# Side-chain edits in a minibinder against ribonuclease H

The target is ribonuclease H from Bacillota, an enzyme that cleaves the RNA strand of RNA–DNA hybrids. Its site consists of a β-hairpin and neighbouring residues, and the binder is a 70-residue miniprotein. All structures and outcomes described here are computed predictions, and none has been tested by experiment.

Target sequence: MKKVEIYTDGACRGNGKENTIGAFGIILMYNGIQKEIKKAFRNTTNNIMELTAVIHALSMLKEPCKVKLYSDSAYVVNAVNQKWLENWQKNGWKNSSKEPVKNKELWENLIKLLKYHDVEFIKVKGHSDNQYNNRCDKLANEAMDELINSNFND

Starting binder sequence: METTKYIEFKGKRFKIIVEVDENGIITSISNPSVFADGKEIPNELAAYPKEFKKLIKEQLKEFKEFIKLI

The predicted pose of the binder on its target:
């Protein structure tokens, strides 16, 4: 299997309110070769952007890969590393309050990708080697700015 | 699409930029910069054209592999 590194970041302006704009930034890396991706969305949340970024990045890989995925999202990383996904599949997709788990369809998409690829999720720590996650943050902000400017120029 | 890689040569880092069209064909390769202490400086690889051609040739295979992968 080819070895790939992935860096993701999701962002949302006005998170939890109406008329929000959000985005993600992604860096795909293979043997030090980098590809940057950014995309903006209307009416979303930070957690949806974080999860969507991971799904999008893994979906771009056209064959099974051994992936190290770097994210600062506790939402995504804990779901995978603390076995939340496995427990939800066993308990009918209910959280600890016995409410339906939010974003179930996105989580199901991620589960398919995790069966296809060999993925290790790595929580990014806040220190100077965050340059790639910092770049992903900048990509997300650029995408949101571009979306705002395209509306103005329509 | 634009892809990038940093390579080391004689203790300095060089940025290689490879651009690809919609059909996956490499349309340009550039190496405009040397990075020292996080700063971009003029490209000194021009003084080593034989070694530079070798480095580029080795990197093209990896770029093509990556483009095919994504």
């Amino acid at each position: 299997m080819k070895k790939v590194e992935i860096y993701t970041d999701g962002a949302c302006r006005g998170n939890g309110k109406e008329n929000t704009i959000g985005a993600f930034g992604i860096i795909l890396m293979y043997n030090g070769i980098q590809k940057e991706i950014k995309k903006a969305f209307r009416n979303t949340t930070n957690n949806i952007m974080e999860l969507t970024a991971v799904i999008h990045a893994l979906s771009m890989l056209k064959e099974p890969c051994k992936v190290k995925l770097y994210s600062d999202s506790a939402y995504v990383v804990n779901a995978v590393n603390q076995k939340w996904l496995e427990n939800w599949q066993k308990n009918g997709w209910k959280n600890s309050s016995k409410e339906p788990v939010k974003n179930k369809e996105l989580w199901e998409n991620l589960i398919k990708l995790l069966k296809y690829h060999d993925v290790e999720f790595i929580k990014v720590k806040g220190h100077s080697d965050n340059q790639y996650n910092n770049r992903c943050d900048k990509l997300a902000n650029e995408a949101m700015d571009e979306l705002i400017n395209s509306n103005f120029n329509d | 699409m634009e892809t990038t890689k940093y390579i080391e040569f004689k203790g300095k880092r060089f940025k290689i930029i490879v651009e690809v069209d919609e059909n996956g064909i490499i349309t340009s390769i550039s190496n405009p910069s040397v990075f020292a202490d996080g700063k971009e400086i003029p490209n000194e690889l021009a003084a080593y054209p034989k070694e530079f051609k070798k480095l580029i040739k080795e990197q093209l295979k990896e770029f093509k592999e990556f483009i095919k992968l994504i």

The target's hairpin runs from L28 to K35 and turns at N31 and G32. In the binder's first strand, T4 makes a backbone hydrogen bond with target Q34, K5 reaches the turn, and M1 lies against target K35. The binder's helix presents E62, F63, E65 and F66 to the hairpin, while L69 meets target K2, L61, K62, E63 and C65, and the terminal I70 touches target K35.

Each candidate is made from, and compared with, the parent, meaning the best design up to that point. All edits are in the binder.

## Candidate 1: F63D

With F63D, computed binding goes down sharply. The helix phenylalanine rests on target I33 in the parent, whereas the aspartate variant cannot be placed reliably on the target. A short, charged side chain is probably a poor partner for the nonpolar isoleucine.

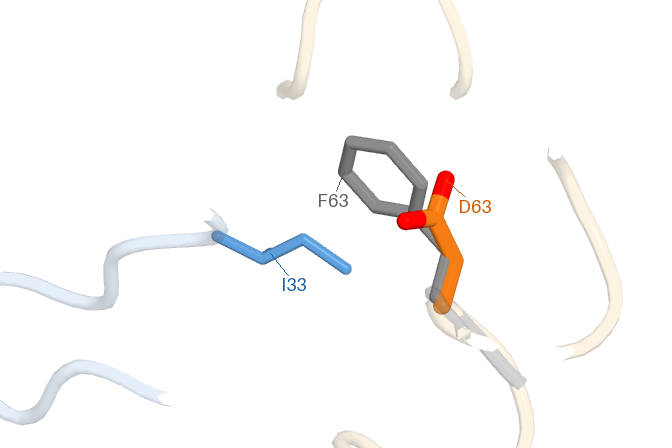
F63D beside target I33, with the old side chain in gray, the new one in orange and the target residue in blue. Here and below, any dashes link polar atoms that lie close in one sampled model; the text counts only contacts that most of the models share.

## Candidate 2: F66L

F66L sends computed binding far down. From the helix, F66 spans target L28, Y30, I33, Q34 and K35, and with leucine the position of the binder becomes uncertain. Leucine is hydrophobic too, so the loss suggests that reach or shape also matters here.

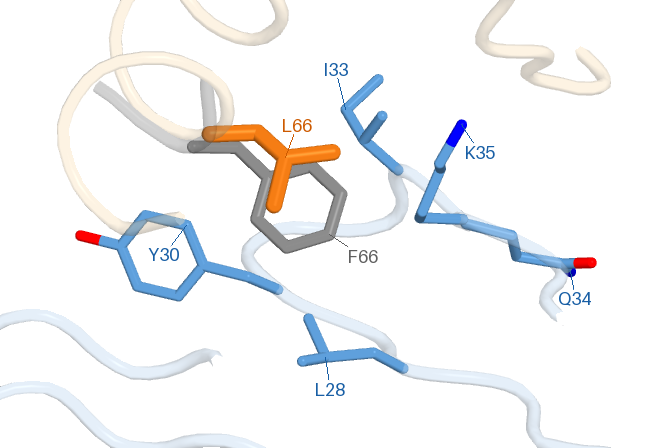
F66L with target L28, Y30, I33, Q34 and K35.

## Candidate 3: A47K

Computed binding goes up with A47K. This position lies in a binder loop, and neither alanine nor lysine keeps a contact with the target, so the contacts do not explain the gain. The edit is carried forward into the new parent.

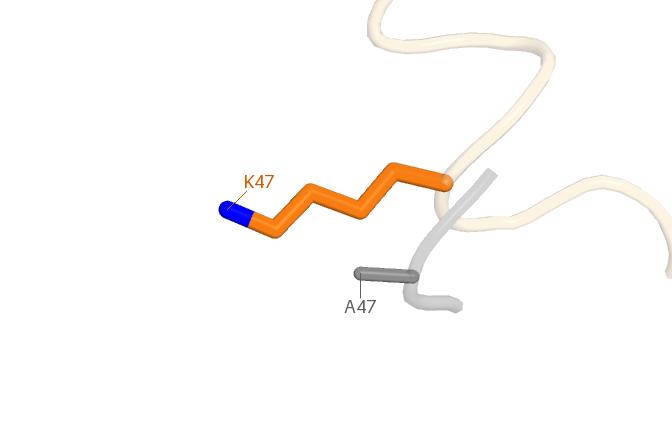
A47K, with the old binder laid onto the new pose and no target residue near enough to draw.

## Candidate 4: E62M

E62M leaves computed binding about where it was. Glutamate and methionine both lie against target N31 from this helix position, which suggests that the contact does not depend on a negative charge. The parent keeps E62.

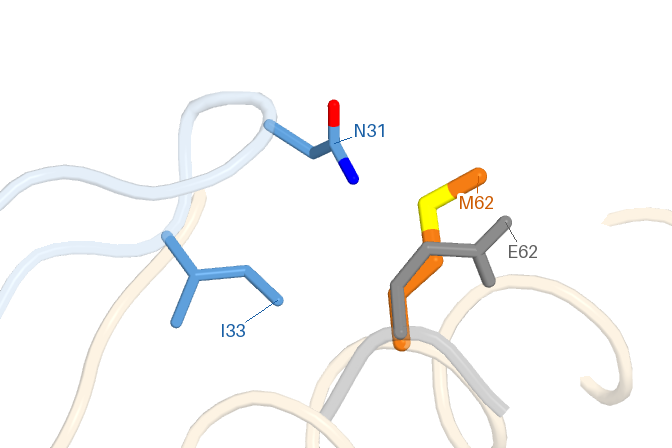
E62M with target N31 and I33.

## Candidate 5: F66T

After F66T, computed binding goes down by a wide margin. No dependable arrangement of the complex emerges, so threonine cannot be assigned contacts. Small and partly polar, it is unlikely to cover target L28, Y30 and I33 as the phenyl ring does.

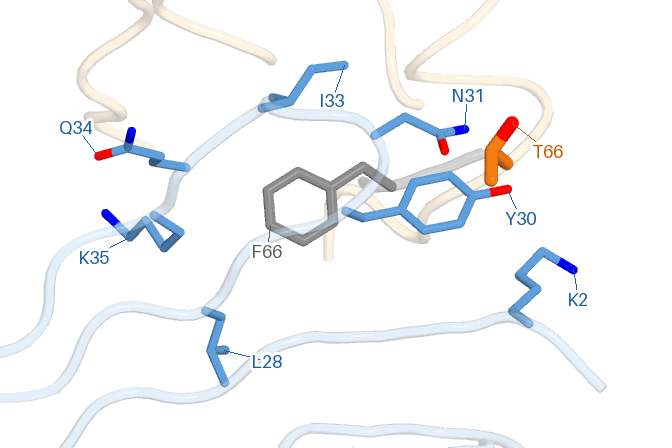
F66T laid onto the parent's pose, with target K2, L28, Y30, N31, I33, Q34 and K35.

## Candidate 6: F66V

F66V also brings computed binding down steeply. The ring's broad contact with the hairpin gives way to an uncertain placement of the binder. Valine resembles threonine in shape but has no hydroxyl, so polarity alone is unlikely to explain these losses. Both residues are short and β-branched, a shape that also tends to suit helices poorly.

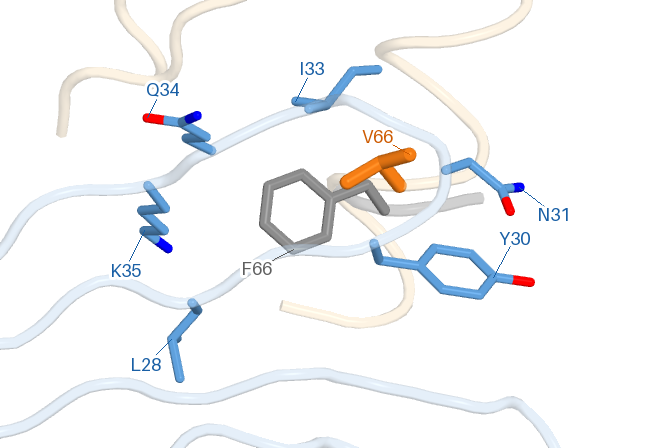
F66V with target L28, Y30, N31, I33, Q34 and K35.

## Candidate 7: Y6L

With Y6L, computed binding is essentially unchanged. The tyrosine, in the first strand, only grazes target G32 and Q34, and leucine has no lasting contact with the target. Binder E65 also stops resting against target Y30, at no evident cost. The edit is not retained.

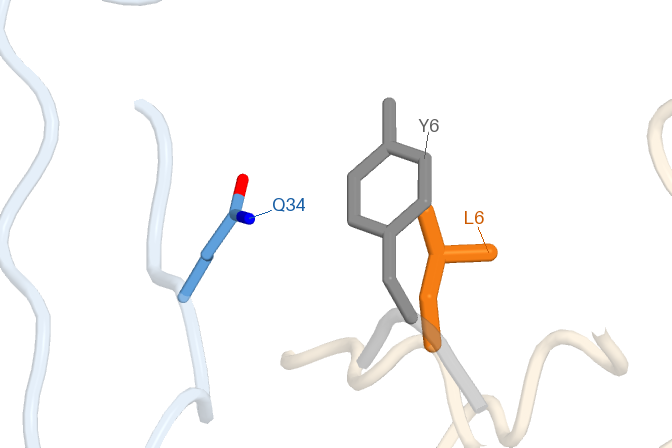
Y6L beside target Q34.

## Candidate 8: T3L

T3L moves computed binding up. Threonine at this first-strand position touches target I33, and leucine keeps that contact while extending to target K35. The larger nonpolar side chain plausibly covers both the isoleucine and the hydrocarbon stem of the lysine. The parent now carries T3L and A47K.

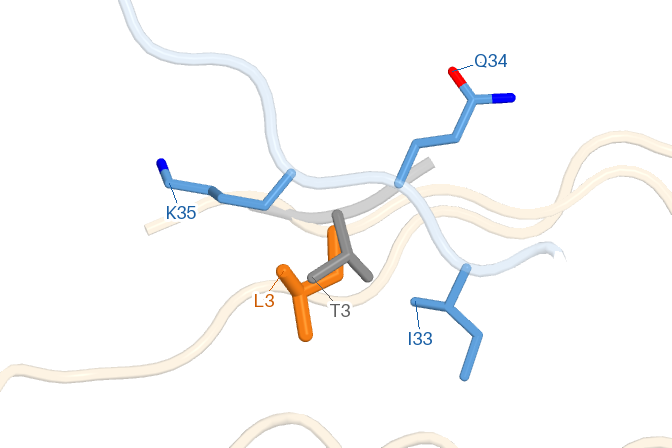
T3L with target I33, Q34 and K35.

## Candidate 9: F66W

Computed binding goes down with F66W. In this parent, phenylalanine contacts target L28, Y30, I33 and K35. Tryptophan gives up K35, adds target V4, M29 and L61, and forms a hydrogen bond to the backbone of target I33. A wider footprint thus need not be a better one: the bulky indole may fit less comfortably, although the contacts alone do not show why. F66 stays.

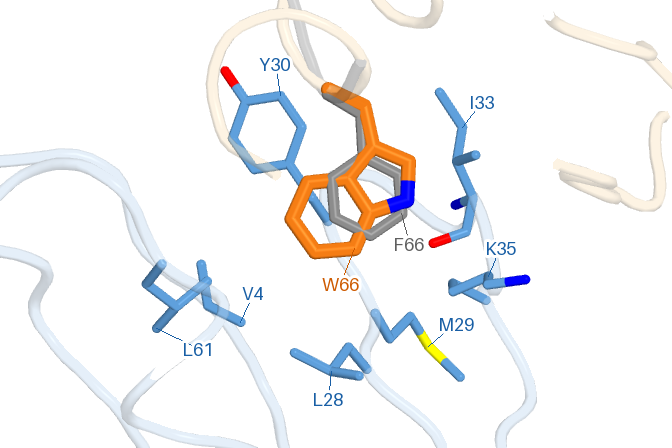
F66W with target V4, L28, M29, Y30, I33, K35 and L61.

## Candidate 10: E65D

E65D has little effect on computed binding. The helix glutamate both leans on target Y30 and hydrogen-bonds to it. Aspartate, shorter by a methylene group, still touches the tyrosine but loses the bond, which therefore seems to contribute little. The parent is unchanged.

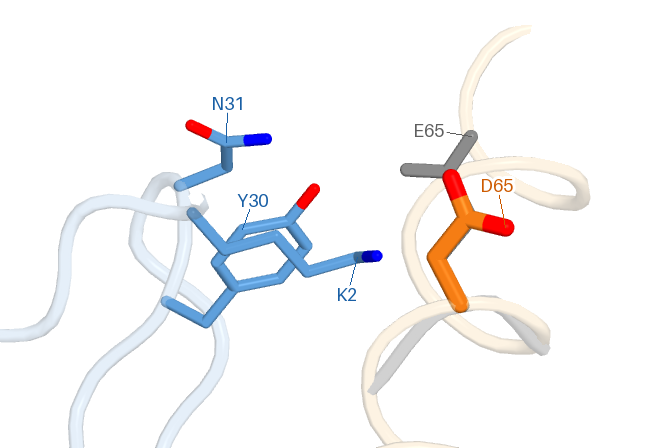
E65D with target K2, Y30 and N31.

## Candidate 11: K5E

K5E takes computed binding down. From the first strand, lysine hydrogen-bonds to the backbone of target N31 and lies along G32 and I33. Glutamate keeps only the I33 contact, and binder E62 no longer rests on target N31. A carboxylate cannot donate a hydrogen bond to a backbone carbonyl as lysine can, so the edit probably loosens the modelled hold on the turn. K5 is kept.

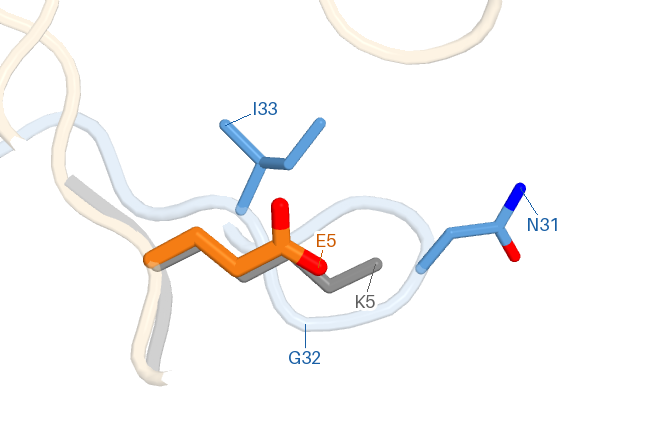
K5E with target N31, G32 and I33.

## Candidate 12: F66E

With F66E, computed binding goes down heavily. The parent's ring sits among target L28, Y30, I33 and K35, but the variant has no well-defined position on the target. Burying a carboxylate against this largely nonpolar patch would be expected to carry a high desolvation cost.

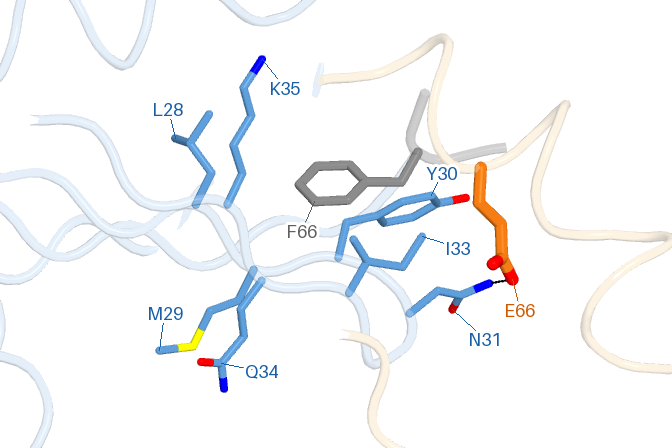
F66E with target L28, M29, Y30, N31, I33, Q34 and K35.

## Candidate 13: F66M

Computed binding holds roughly level with F66M. Methionine preserves the contacts with target L28, Y30 and I33, though not K35, while binder L69 trades target C65 for Y30. An aromatic ring is apparently not required, perhaps because a long, unbranched, nonpolar side chain can follow the same surface. With no gain, the parent retains phenylalanine.

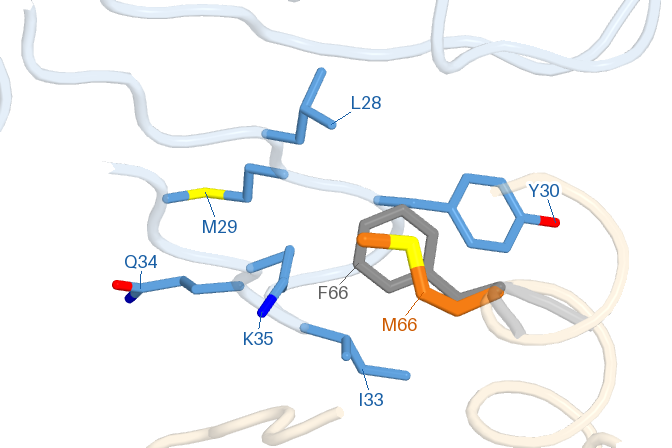
F66M with target L28, M29, Y30, I33, Q34 and K35.

## Candidate 14: E2Q

E2Q makes no appreciable difference to computed binding. Either residue at this first-strand position merely brushes target Q34 and K35. The glutamate's charge seems to gain little from the nearby lysine, and the edit is not carried forward.

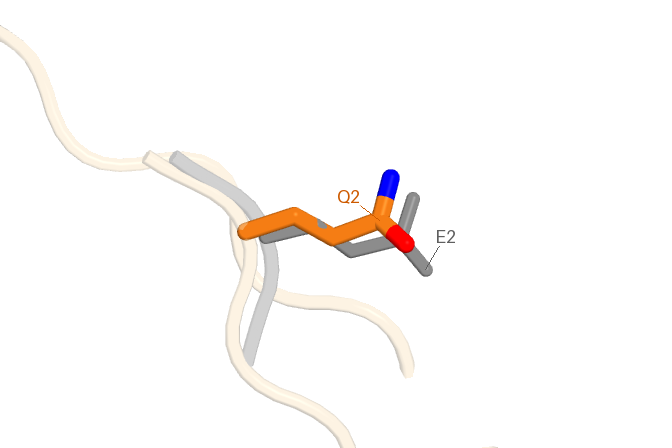
E2Q, with no target residue close enough to be shown.

## Candidate 15: P32A

With P32A, computed binding goes up. The position is in the binder's third strand and has no persistent contact with the target before or after, so the interface offers no direct explanation. One possibility is that alanine steadies the binder's sheet by supplying the backbone NH that proline lacks. P32A joins T3L and A47K in the parent.

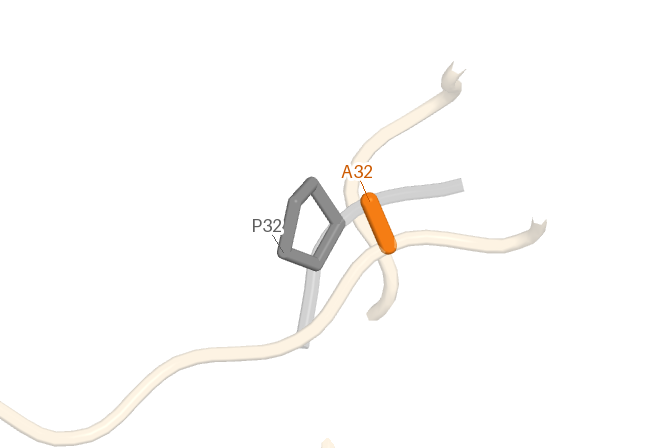
P32A in the binder, with no target residue within drawing distance.

## Candidate 16: E62L

Computed binding stays about the same after E62L. In this parent, glutamate touches target N31 and also hydrogen-bonds to it. Leucine keeps the contact without the bond, and binder L3 loses its contact with target I33. As with methionine, the result suggests that this helix position does not need a polar group. E62 remains.

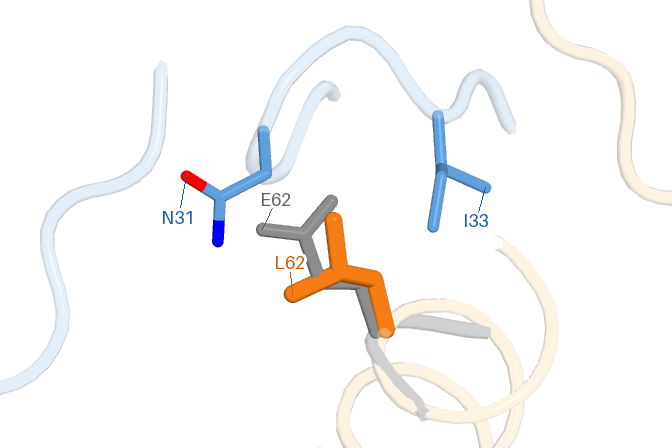
E62L with target N31 and I33.

## Candidate 17: F66L

F66L, now made in the parent carrying T3L, P32A and A47K, brings computed binding down. Leucine holds target Y30 and I33 but loses L28, Q34 and K35. Binder I70 gains contacts with target L28 and M60, while binder L3 loses target I33. The drop is milder than in candidate 2, possibly because the intervening edits make the design more tolerant, but leucine still seems to lack the reach of phenylalanine or methionine. The edit is set aside.

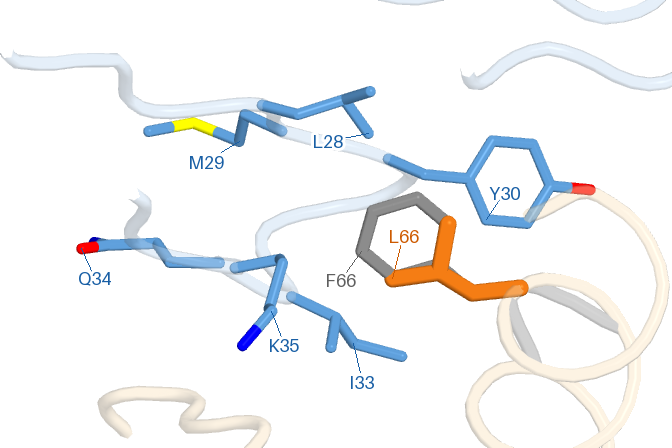
F66L with target L28, M29, Y30, I33, Q34 and K35.

## Candidate 18: K68D

K68D leaves computed binding much as it was. Both lysine and aspartate make only glancing contact from the helix with target K62. Reversing the charge near a lysine might seem attractive, but the pair probably interacts too little for it to matter. The parent keeps K68.

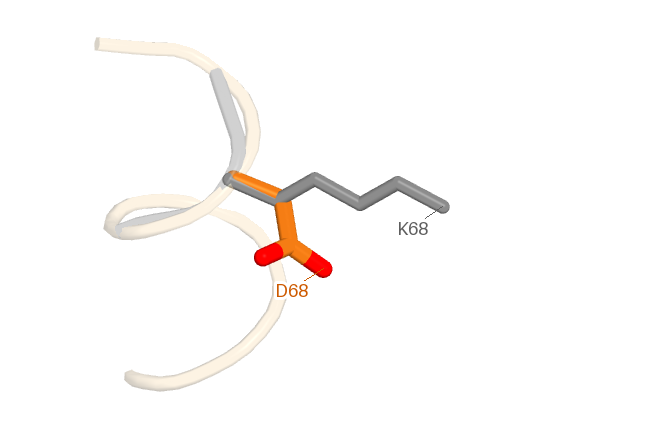
K68D, with no target residue near enough to appear.

## The final design: T3L, P32A and A47K

The best design of the series is candidate 15, which combines T3L, P32A and A47K. Its computed binding is far above that of the starting binder, and its interface is predicted with confidence.

Final binder sequence: MELTKYIEFKGKRFKIIVEVDENGIITSISNASVFADGKEIPNELAKYPKEFKKLIKEQLKEFKEFIKLI

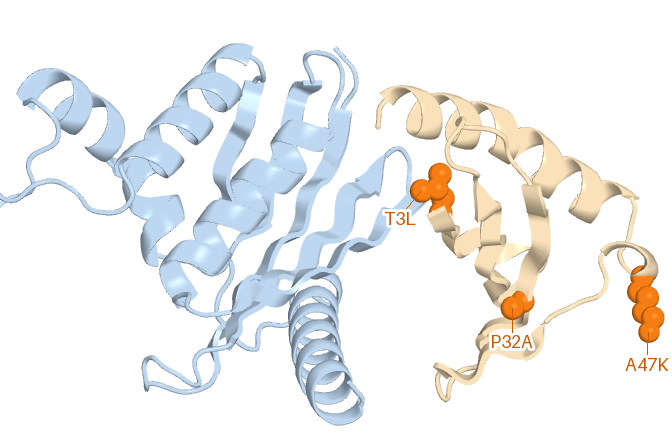
The whole final complex, with the target in pale blue, the binder in pale orange and the side chains changed by T3L, P32A and A47K as orange spheres.

## What the target wants from a binder

The predictions favor a binder that pairs a strand with the target's hairpin and covers the nonpolar patch of target L28, Y30 and I33 from a helix. Binder position 66 is central and does best with phenylalanine or methionine, which appear to span the patch without excess bulk. Leucine and tryptophan fare worse, and valine, threonine and glutamate much worse. At binder position 63, against target I33, phenylalanine is strongly preferred to aspartate, the only alternative tried.

Along the binder's first strand, the predictions favor leucine over threonine at position 3, where it reaches target I33 and K35, and lysine over glutamate at position 5, where it bonds to the backbone of the turn. Binder T4 and L69 supply backbone hydrogen bonds to target Q34 and K62, although no edit tests them. Binder positions 2, 6, 62, 65 and 68 tolerate the substitutions tried, and away from the interface alanine is favored over proline at 32 and lysine over alanine at 47. For predicted binding, the main things to avoid are acidic side chains at binder positions 5, 63 and 66, and a short or oversized one at 66.